Student: The target is a bacterial helix-turn-helix transcriptional regulator: MKHQNSVKKIREERLMSKMELARLAGVSAATIDRIERGELCRMETKRKIIFALGYTLADKDKVFLD

The starting design is an antibody Fv: VH: QVQLVQSGAEVKKPGASVKVSCKASGYTGTISEDTWVRQAPGQGLEWMGWIITFNGNKNYAQRLQGRVTMTTDTSTSTAYMELRSLRSDDTAVYYCARRPIPPPGSPVEVRFPWGQGTLVTVSS VL: DIQMTQSPSSLSASVGDRVTITCRASQSIDSELNWYQQKPGKAPKLLISAAYRRLSGVPSRFSGSGSGTDFTLTISSLQPDDFATYYCQQLYGSDGTFGQGTKLEIK

Co-folded model of the target and the binder:
């Protein structure tokens, strides 16, 4: 695994499915799945996910640990 | 506690339009997924579509494409569903449901409120 | 469209019974399935998300299981408040289709 993040943990704590997070973030469910497995993603995609989880960019390191 | 209050019952003729509103109170976040569902008398639930307040993403049921528009007004915490070119088989109770996304550090809201329903009757 | 087939369509049971309601999807939906309870004249109430995640305030006698195409809602010991109509809904596709419902009646 290349990169740590808390996307799956936070999503599940909020009772979100992968498809629901994908809709909120404006990305594909496949993108969410790859990120939860630790694949690298662009900063723009990170921003979309951070905001969809209800966080701000000040909290980036709480969501994307690398 | 989040409550959704929908606009009142409406009676329409075939060919008209109806716009149902769904206002949230007690909602503190700006991000939500708003889902619309209808239920014809004595029948099951029919998904109509969803809309995301944050990015404007939306998807409608295929059989309603071209006749339905879903919008939100974040300043009033109100969602809208407009159904055009009404037919008698559009007679149903229309429900809204909302999933708010609270900010970090807030208590997690785990209730997913539904509005009380709006009866729309389409008759000639 | 992903079709959701519930069974049975209706069920009579007594207080204290173990009740099982099933929902089958026409294709794999992973675990993207919700269960709702609806009482007459009321809006549906979400009980379980993601096939198994019980919402806060939902009694522990309700449980969900399954993945792929076959899903089950179980009420381990039926209570008077549980007599209602139950719906499953898939959230895997771009549409969010519901099963046709299961009416649970008192015997």
């Amino acid at each position: 695994m290349k990169h740590q993040n808390s996307v799956k943990k936070i999503r599940e704590e909020r009772l979100m499915s992968k498809m629901e997070l994908a809709r909120l973030a404006g990305v594909s469910a496949a993108t969410i799945d790859r990120i939860e497995r630790g694949e690298l993603c662009r900063m723009e995609t990170k921003r979309k996910i951070i905001f969809a989880l209800g966080y701000t960019l000040a909290d980036k390191d709480k969501v994307f640990l690398d | 506690q989040v409550q959704l209050v929908q606009s009142g019952a409406e009676v329409k003729k075939p060919g008209a339009s109806v716009k149902v509103s769904c206002k949230a109170s007690g909602y503190t976040g700006t991000i939500s997924e708003d889902t619309w569902v209808r239920q014809a008398p004595g029948q099951g639930l029919e998904w109509m579509g969803w809309i995301i307040t944050f990015n404007g993403n939306k998807n409608y049921a295929q059989r309603l494409q071209g006749r339905v528009t879903m919008t939100t007004d974040t300043s009033t915490s109100t969602a809208y569903m407009e159904l055009r070119s009404l037919r008698s088989d559009d007679t149903a109770v229309y429900y809204c449901a909302r999933r708010p996304i609270p900010p970090p550090g807030s208590p997690v809201e785990v209730r997913f409120p539904w509005g009380q329903g709006t009866l729309v009757t389409v008759s000639s | 469209d992903i079709q959701m087939t519930q069974s049975p369509s209706s069920l009579s049971a007594s207080v204290g019974d173990r009740v099982t309601i099933t929902c089958r999807a026409s294709q794999s939906i992973d675990s993207e399935l919700n269960w709702y309870q609806q009482k007459p004249g009321k809006a549906p109430k979400l009980l379980i998300s993601a096939a198994y995640r019980r919402l806060s305030g939902v009694p522990s006698r309700f449980s969900g299981s399954g993945s792929g195409t076959d899903f089950t809602l179980t009420i381990s010991s039926l209570q008077p408040d549980d007599f209602a109509t139950y719906y499953c809904q898939q959230l895997y596709g771009s549409d969010g289709t519901f099963g046709q419902g299961t009416k649970l009646e008192i015997k």

How does it sit on the target?

Tutor: Every structure and binding outcome here comes from computation rather than measurement. Binder residues carry HC or LC for heavy or light chain, and unprefixed residues are the target's. Numbering is sequential along each chain.

HC Trp50 and HC Ile52 rest against Arg23 on a target helix. HC Glu33 forms a salt bridge with that arginine but lies near the like-charged Glu20, which pairs with HC Arg99. In the neighboring target loop, Leu15 is surrounded by HC Val110, HC Phe112, LC Arg53 and LC Leu55.

Student: In the first round, does HC Ile52→Tyr + LC Arg53→His disrupt association with the target?

Tutor: No, predicted association is essentially unaffected. HC Tyr52 keeps Leu24 and exchanges Arg23 for contact with Ala52 and a hydrogen bond to the Phe51 backbone. LC His53 lets go of Glu12 and Leu15. Gains and losses may cancel, and the start remains the working design.

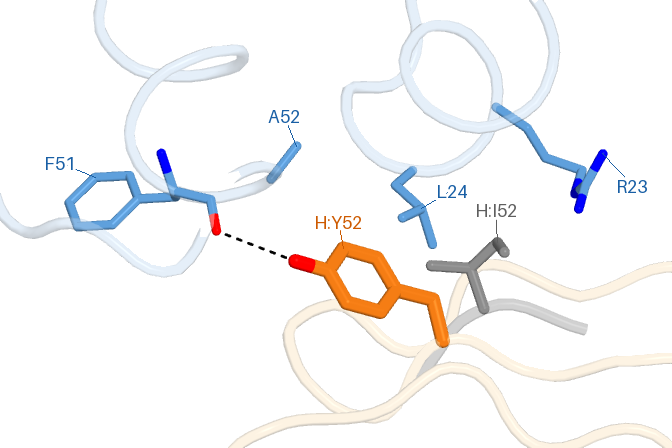
HC Ile52→Tyr, with the old side chain gray, the new one orange, and target Arg23, Leu24, Phe51 and Ala52 blue. Each close-up shows one of several predicted models, with close polar atoms joined by dashes; some don't hold up in repeat predictions, and the text doesn't count them.

Student: Is HC Ile52→Val + HC Pro104→Ala likely to hurt the interaction?

Tutor: No, it is predicted to help. HC Val52 still meets Arg23 and Leu24. HC Ala104 stays against Tyr55 and makes a backbone-to-backbone hydrogen bond with Gly54, which proline only leans on. Removing the proline ring frees a backbone NH, a plausible benefit, though either mutation could be responsible. Both enter the working design.

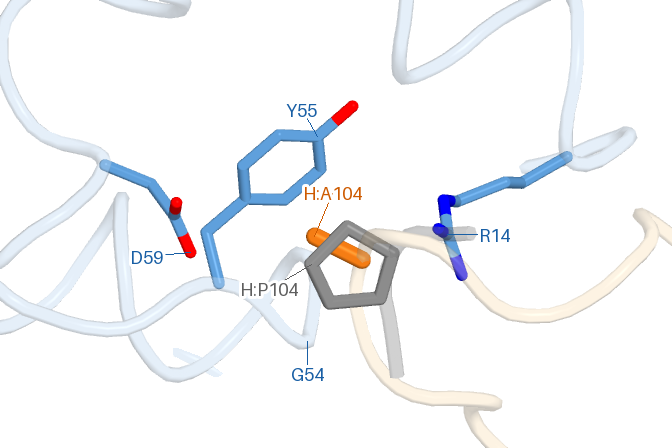
HC Pro104→Ala beside target Arg14, Gly54, Tyr55 and Asp59.

Student: Does LC Ser49→Arg + LC Ser94→Asp improve binding, or is it a liability?

Tutor: It's a predicted liability, so it is dropped. LC Arg49, in the framework, keeps the serine's contact with Leu15 and adds a hydrogen bond to its backbone, but LC Leu55 loses that leucine. LC Asp94 only grazes Met19, as serine does. Crowding around Leu15 is one possible cause.

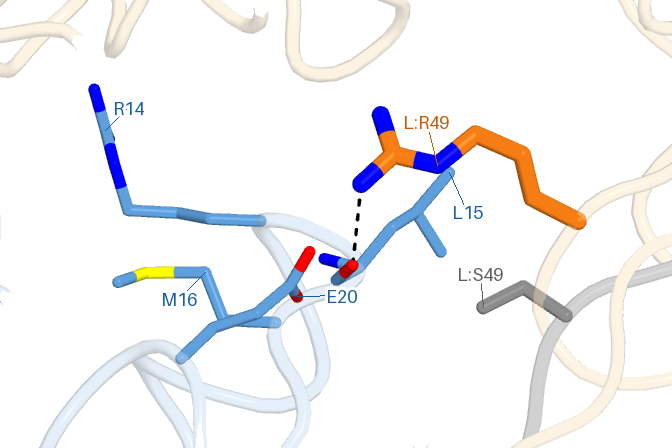
LC Ser49→Arg with target Arg14, Leu15, Met16 and Glu20.

Student: Does the HC Asn55→Met + HC Pro102→Trp variant bind more tightly than the working design?

Tutor: No, about as tightly in the prediction, and a tie leaves the working design unchanged. HC Met55 trades hydrogen bonds to the Arg23 and Leu24 backbones for contact with Lys48. HC Trp102 keeps the hydrogen bond to Arg14, which uses the binder's backbone and so need not depend on the side chain.

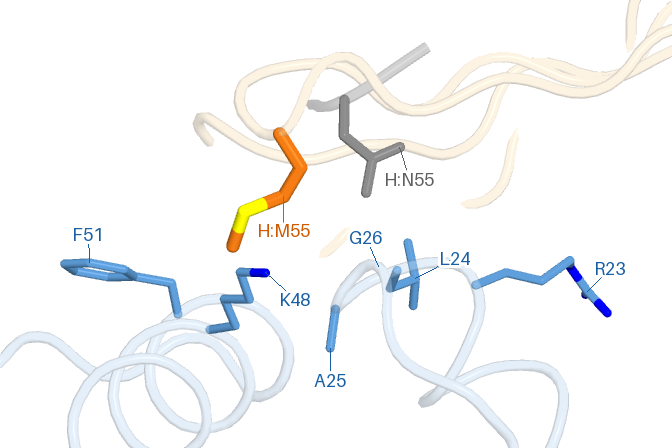
HC Asn55→Met near target Arg23, Leu24, Lys48 and Phe51.

Student: Does HC Glu33→Tyr + HC Arg99→Phe disrupt association?

Tutor: Yes, predicted association is disrupted. Neither aromatic ring can reproduce the old salt bridges, HC Glu33 to Arg23 and HC Arg99 to Glu20. Two rings together might also be too bulky, but the variant cannot be placed reliably, so its contacts are unknown.

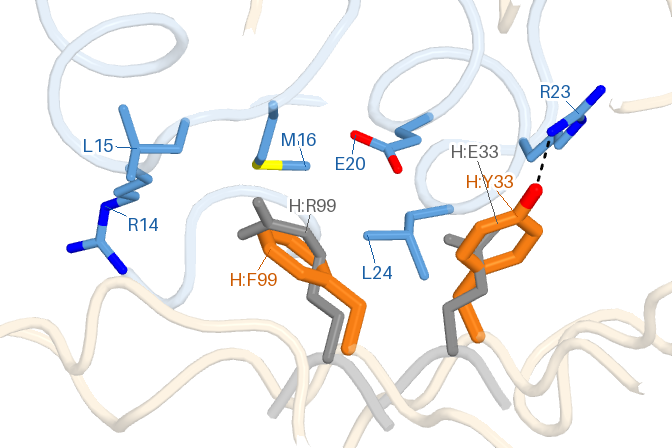
HC Glu33→Tyr + HC Arg99→Phe with target Arg14, Leu15, Glu20 and Arg23.

Student: Would HC Asn57→Leu + HC Ala104→Phe hurt the interaction?

Tutor: Yes, it is expected to hurt. Leucine's side chain cannot make the hydrogen bond from HC Asn57 to the Arg23 backbone, and phenylalanine adds bulk where HC Ala104 fits against Gly54 and Tyr55. Either could matter, but there is no trustworthy model of the new complex.

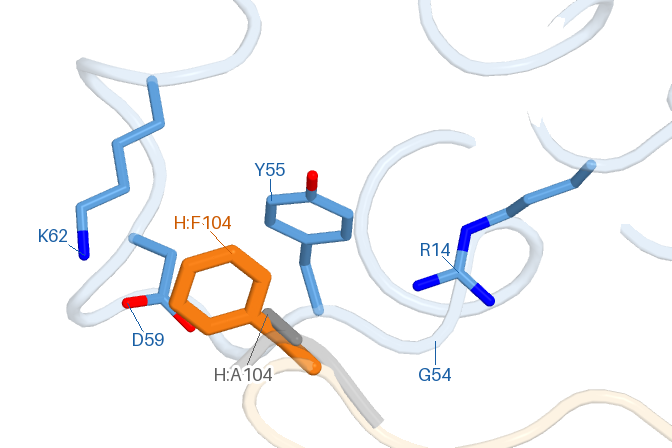
HC Ala104→Phe near target Arg14, Gly54, Tyr55 and Asp59.

Student: Is HC Asn57→Trp + HC Pro102→Ala an improvement or a liability?

Tutor: A liability, as modelled. HC Trp57 lies against Arg23 instead of hydrogen bonding to its backbone, while HC Ala102 preserves the bond to Arg14. Both rounds replacing HC Asn57 fare worse, which suggests its polar contact matters, though neither isolates it.

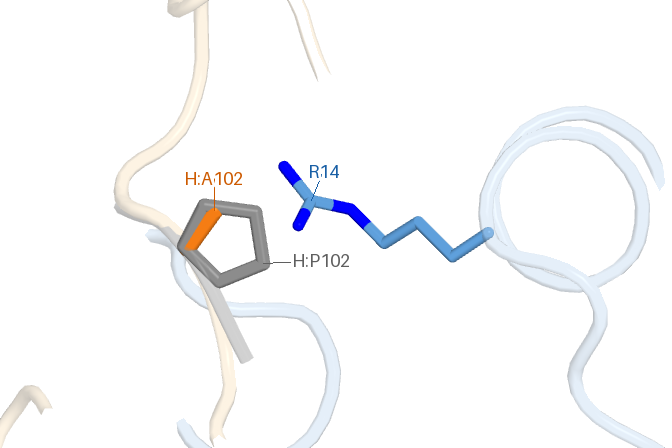
HC Pro102→Ala beside target Arg14.

Student: Does the LC Tyr92→Trp + LC Gly93→Pro variant bind more tightly?

Tutor: No, it is predicted to bind about as tightly. The larger LC Trp92 turns a glancing touch on Met19 into real packing, while LC Pro93 stays marginal. Other contacts form, but HC Val52 loses Arg23 and LC Ser49 loses Leu15, perhaps offsetting them.

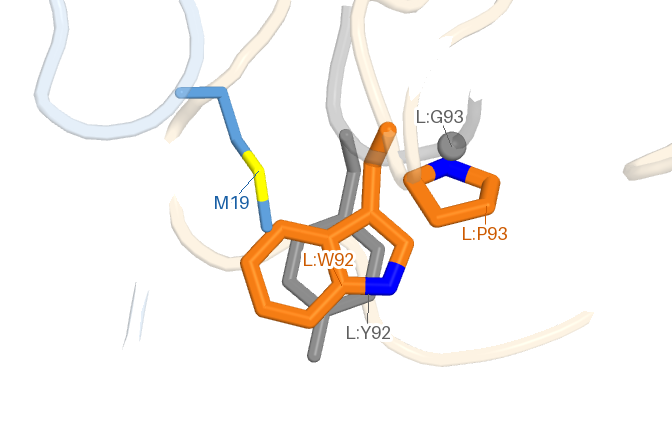
LC Tyr92→Trp + LC Gly93→Pro near target Met19, with the old binder laid onto the new pose.

Student: Does HC Val110→Pro + HC Phe112→Tyr disrupt association?

Tutor: No, computed association is about the same. HC Pro110 only skims the target, like the valine in the working design. HC Tyr112 loosens the phenylalanine's contact with Leu15, while LC Glu32 picks up Ser17 and Met19, which may compensate.

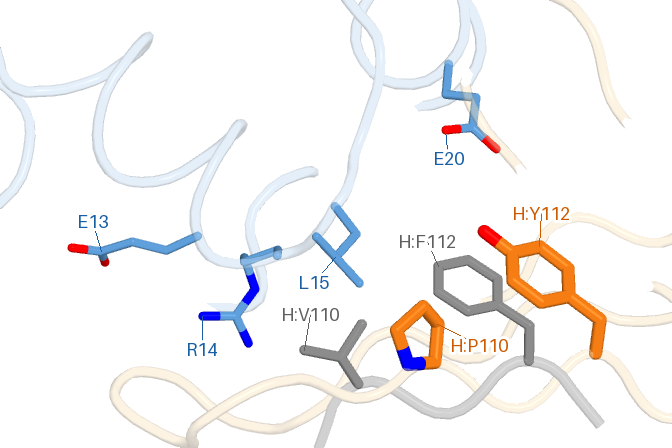
HC Val110→Pro + HC Phe112→Tyr with target Glu13, Arg14, Leu15 and Glu20.

Student: Is HC Ala104→Gly + LC Ser49→Asp likely to hurt?

Tutor: No, the predicted interaction stays much the same. HC Gly104 stops packing against Tyr55 but keeps the Gly54 hydrogen bond, and the HC Gly105 backbone now bonds to Tyr55. LC Asp49 gives up Leu15. This fits the idea that backbone access counts most at HC position 104.

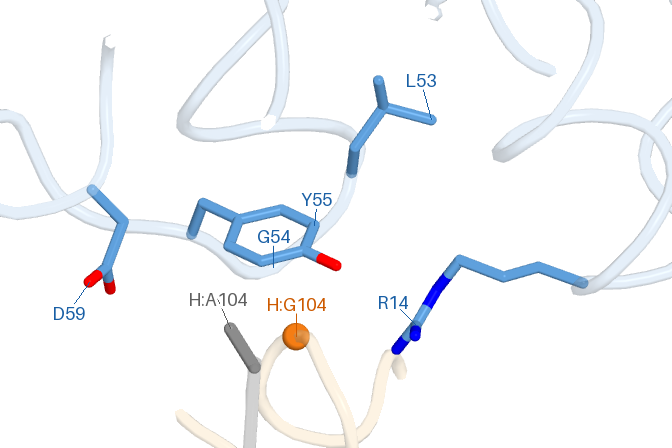
HC Ala104→Gly beside target Leu53, Gly54 and Tyr55.

Student: Does HC Ser32→Ala + LC Ser94→Arg improve binding, or is it a liability?

Tutor: Neither; it's predicted to be neutral. HC position 32 brushes Leu24 before and after, and LC Arg94 loses only a faint touch on Met19. Both seem peripheral in this working design.

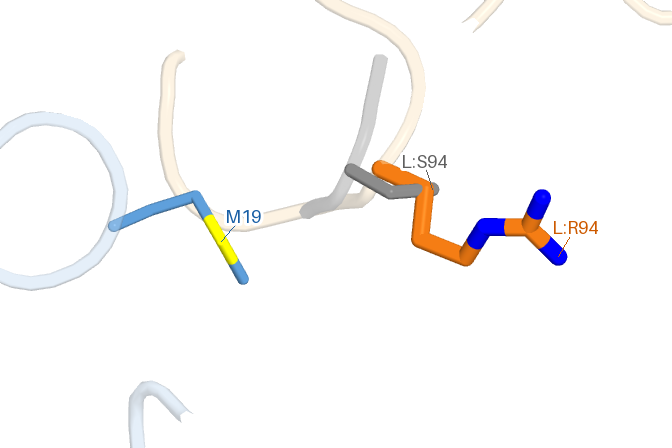
LC Ser94→Arg with target Met19.

Student: Does the HC Glu33→Ala + HC Trp50→Pro variant bind more tightly?

Tutor: No, less tightly, by prediction. HC Ala33 loses the Arg23 salt bridge and scarcely reaches Leu24. HC Pro50 still meets Arg23, but HC Asn55 loses its bond to that residue's backbone. Proline offers far less surface than tryptophan and could distort the strand, so either mutation may be at fault.

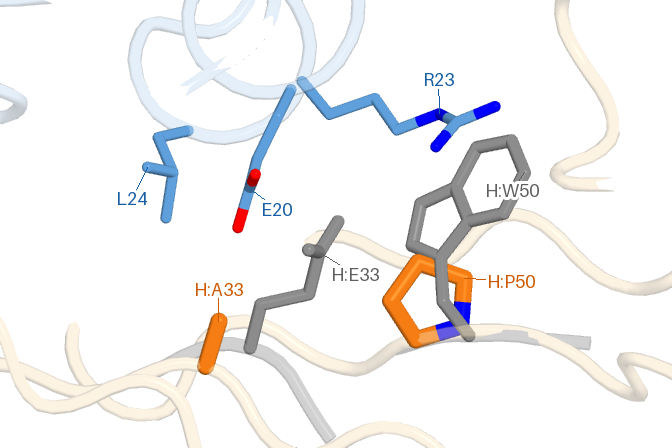
HC Glu33→Ala + HC Trp50→Pro with target Glu20, Arg23 and Leu24.

Student: Does HC Arg99→Val + LC Asp30→Glu disrupt association?

Tutor: Yes, modelled association is disrupted. HC Val99 forfeits the Glu20 salt bridge, the contact with Met16 and the hydrogen bonds to the Arg14 and Leu15 backbones. LC Glu30, despite keeping its charge, loses the salt bridge to Lys18. Neither new residue holds a lasting contact, so these losses apparently go uncompensated.

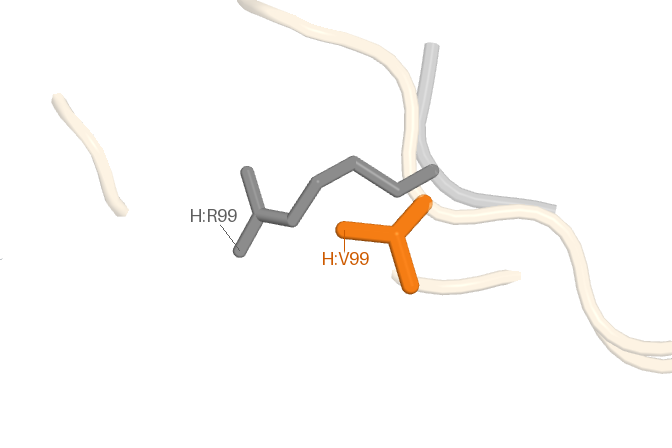
HC Arg99→Val, with the old binder laid onto the new pose and no target residue near enough to draw.

Student: Would HC Val52→Trp + HC Ile101→Gly hurt the interaction?

Tutor: Yes, it is predicted to hurt badly. Glycine removes the side chain that HC Ile101 sets against Leu24 and Leu53, and tryptophan may crowd the valine's place beside Arg23 and Leu24. Tyrosine is tolerated there in the first round, so bulk alone is a doubtful explanation, and the new complex is too uncertain to settle the matter.

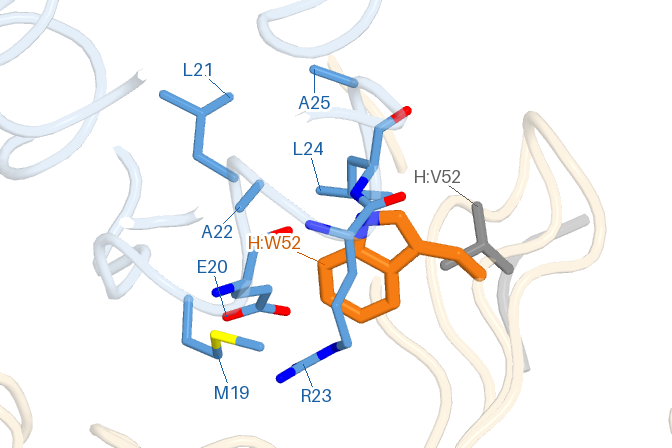
HC Val52→Trp near target Glu20, Arg23 and Leu24, with the variant laid onto the earlier design's pose.

Student: Does HC Arg99→Tyr + LC Leu91→Val improve binding, or is it a liability?

Tutor: Neither; it is expected to be neutral. HC Tyr99 reduces the arginine's network to a slight touch on Glu20. LC Val91 settles against Ser17 and bonds to it through its own backbone, where leucine hardly makes contact. The arginine thus looks replaceable, at least in this pairing.

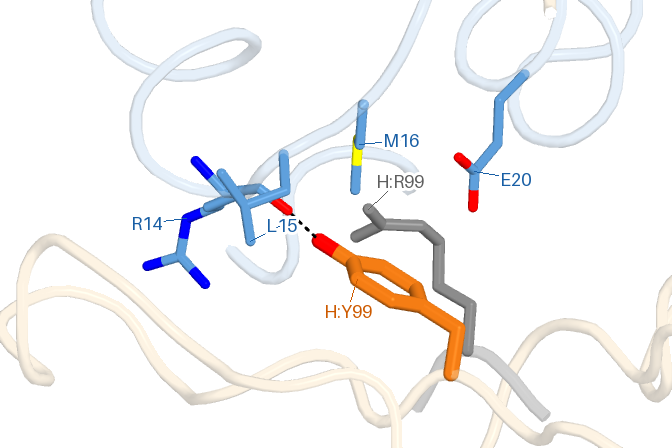
HC Arg99→Tyr with target Arg14, Leu15, Met16 and Glu20.

Student: Does the HC Ser32→Ala + LC Arg53→Gly variant bind more tightly?

Tutor: No, about as tightly, as computed. HC Ala32 again just brushes Leu24. LC Gly53 loses the Glu12 salt bridge and the contact with Leu15, while LC Glu32 and LC Ser49 gain hydrogen bonds. As in the first round, LC Arg53 seems dispensable.

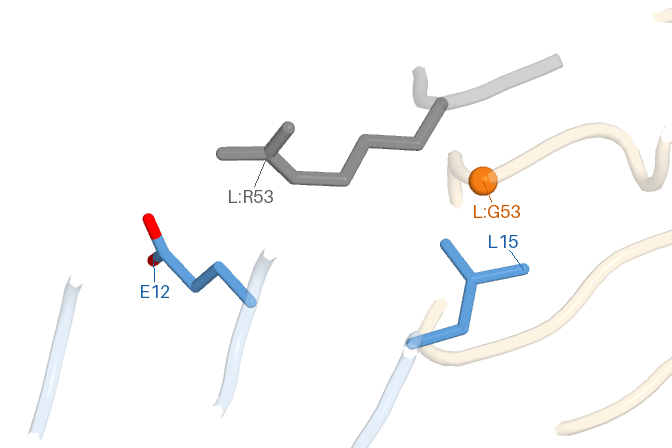
LC Arg53→Gly with target Glu12 and Leu15.

Student: Does HC Phe54→Lys + HC Arg99→Leu disrupt association?

Tutor: No, predicted association is promoted, and both mutations join the working design. HC Lys54 gives up a faint touch on Leu24. HC Leu99 swaps the arginine's salt bridge and hydrogen bonds for light contact with Arg14, Leu15, Met16, Glu20 and Leu24. Elsewhere, LC Ala50 reaches Glu12 and the LC Leu91 backbone bonds to Ser17, though HC Asn55 and HC Asn57 each lose a hydrogen bond. Leucine may suit these partly nonpolar surroundings, but the contacts don't clearly explain the gain.

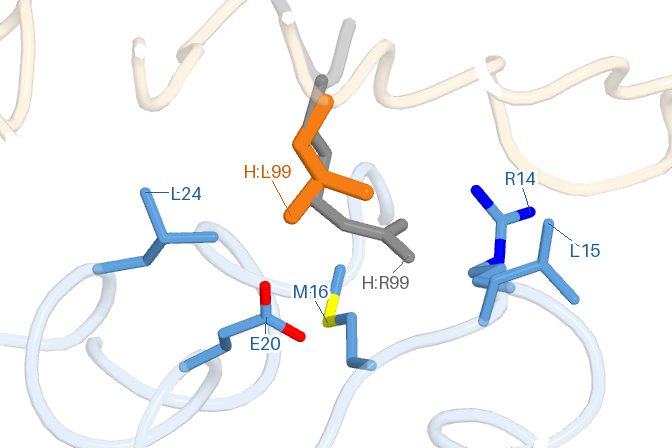
HC Arg99→Leu with target Arg14, Leu15, Met16, Glu20 and Leu24.

Student: Is HC Glu33→Ser + HC Pro107→Gly likely to hurt the interaction?

Tutor: No, it is predicted to help greatly, and both are kept. HC Ser33 loses the Arg23 salt bridge but turns a like-charge encounter with Glu20 into a hydrogen bond. That relief may matter more now that HC Arg99 no longer balances the charges. HC Trp50 also gains contact with Glu20, and HC Leu99 with Leu15. HC position 107 holds no lasting contact either way, but glycine could contribute by letting the loop adjust.

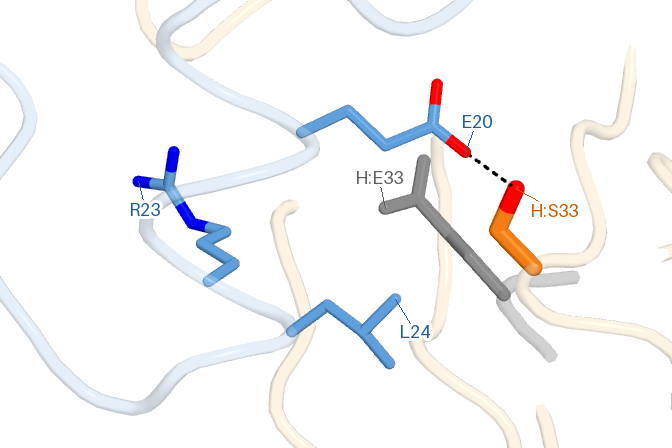
HC Glu33→Ser with target Glu20, Arg23 and Leu24.

Student: Which design comes out best overall?

Tutor: This last one, predicted to bind far better than the start. It carries HC Glu33→Ser + HC Ile52→Val + HC Phe54→Lys + HC Arg99→Leu + HC Pro104→Ala + HC Pro107→Gly, with the light chain unchanged.

Its sequence is: VH: QVQLVQSGAEVKKPGASVKVSCKASGYTGTISSDTWVRQAPGQGLEWMGWIVTKNGNKNYAQRLQGRVTMTTDTSTSTAYMELRSLRSDDTAVYYCARLPIPPAGSGVEVRFPWGQGTLVTVSS VL: DIQMTQSPSSLSASVGDRVTITCRASQSIDSELNWYQQKPGKAPKLLISAAYRRLSGVPSRFSGSGSGTDFTLTISSLQPDDFATYYCQQLYGSDGTFGQGTKLEIK

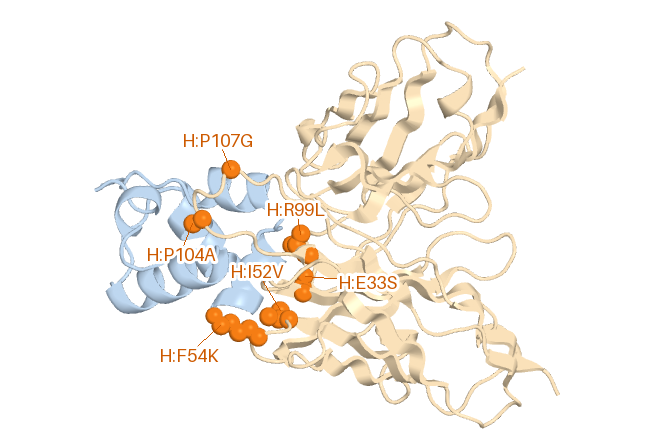
The whole final complex, with the target pale blue, the binder pale orange, and side chains that differ from the start as orange spheres.

Student: So what does this target want from a binder?

Tutor: The predictions favor small, neutral hydrogen-bonding side chains facing Glu20, supplied by HC Ser32 and HC Ser33, with nonpolar packing nearby. HC Trp50 covers Met19 and Glu20, HC Val52 meets Arg23 and Leu24, and HC Leu99, HC Val110 and LC Leu55 surround Leu15. Asparagines at HC positions 55, 57 and 59 hydrogen bond to Arg23, the acidic LC Asp30 and LC Glu32 pair with Lys18 and Arg11, and a small residue suits HC position 104 beside Tyr55.

Because the mutations come in pairs, individual blame is uncertain. Still, the predictions lean against aromatic rings at HC positions 33 and 99 together, hydrophobic replacements for HC Asn57, proline at HC position 50, arginine at LC position 49, and valine at HC position 99 alongside a lengthened LC Asp30. They most strongly disfavor tryptophan at HC position 52 combined with loss of the HC Ile101 side chain.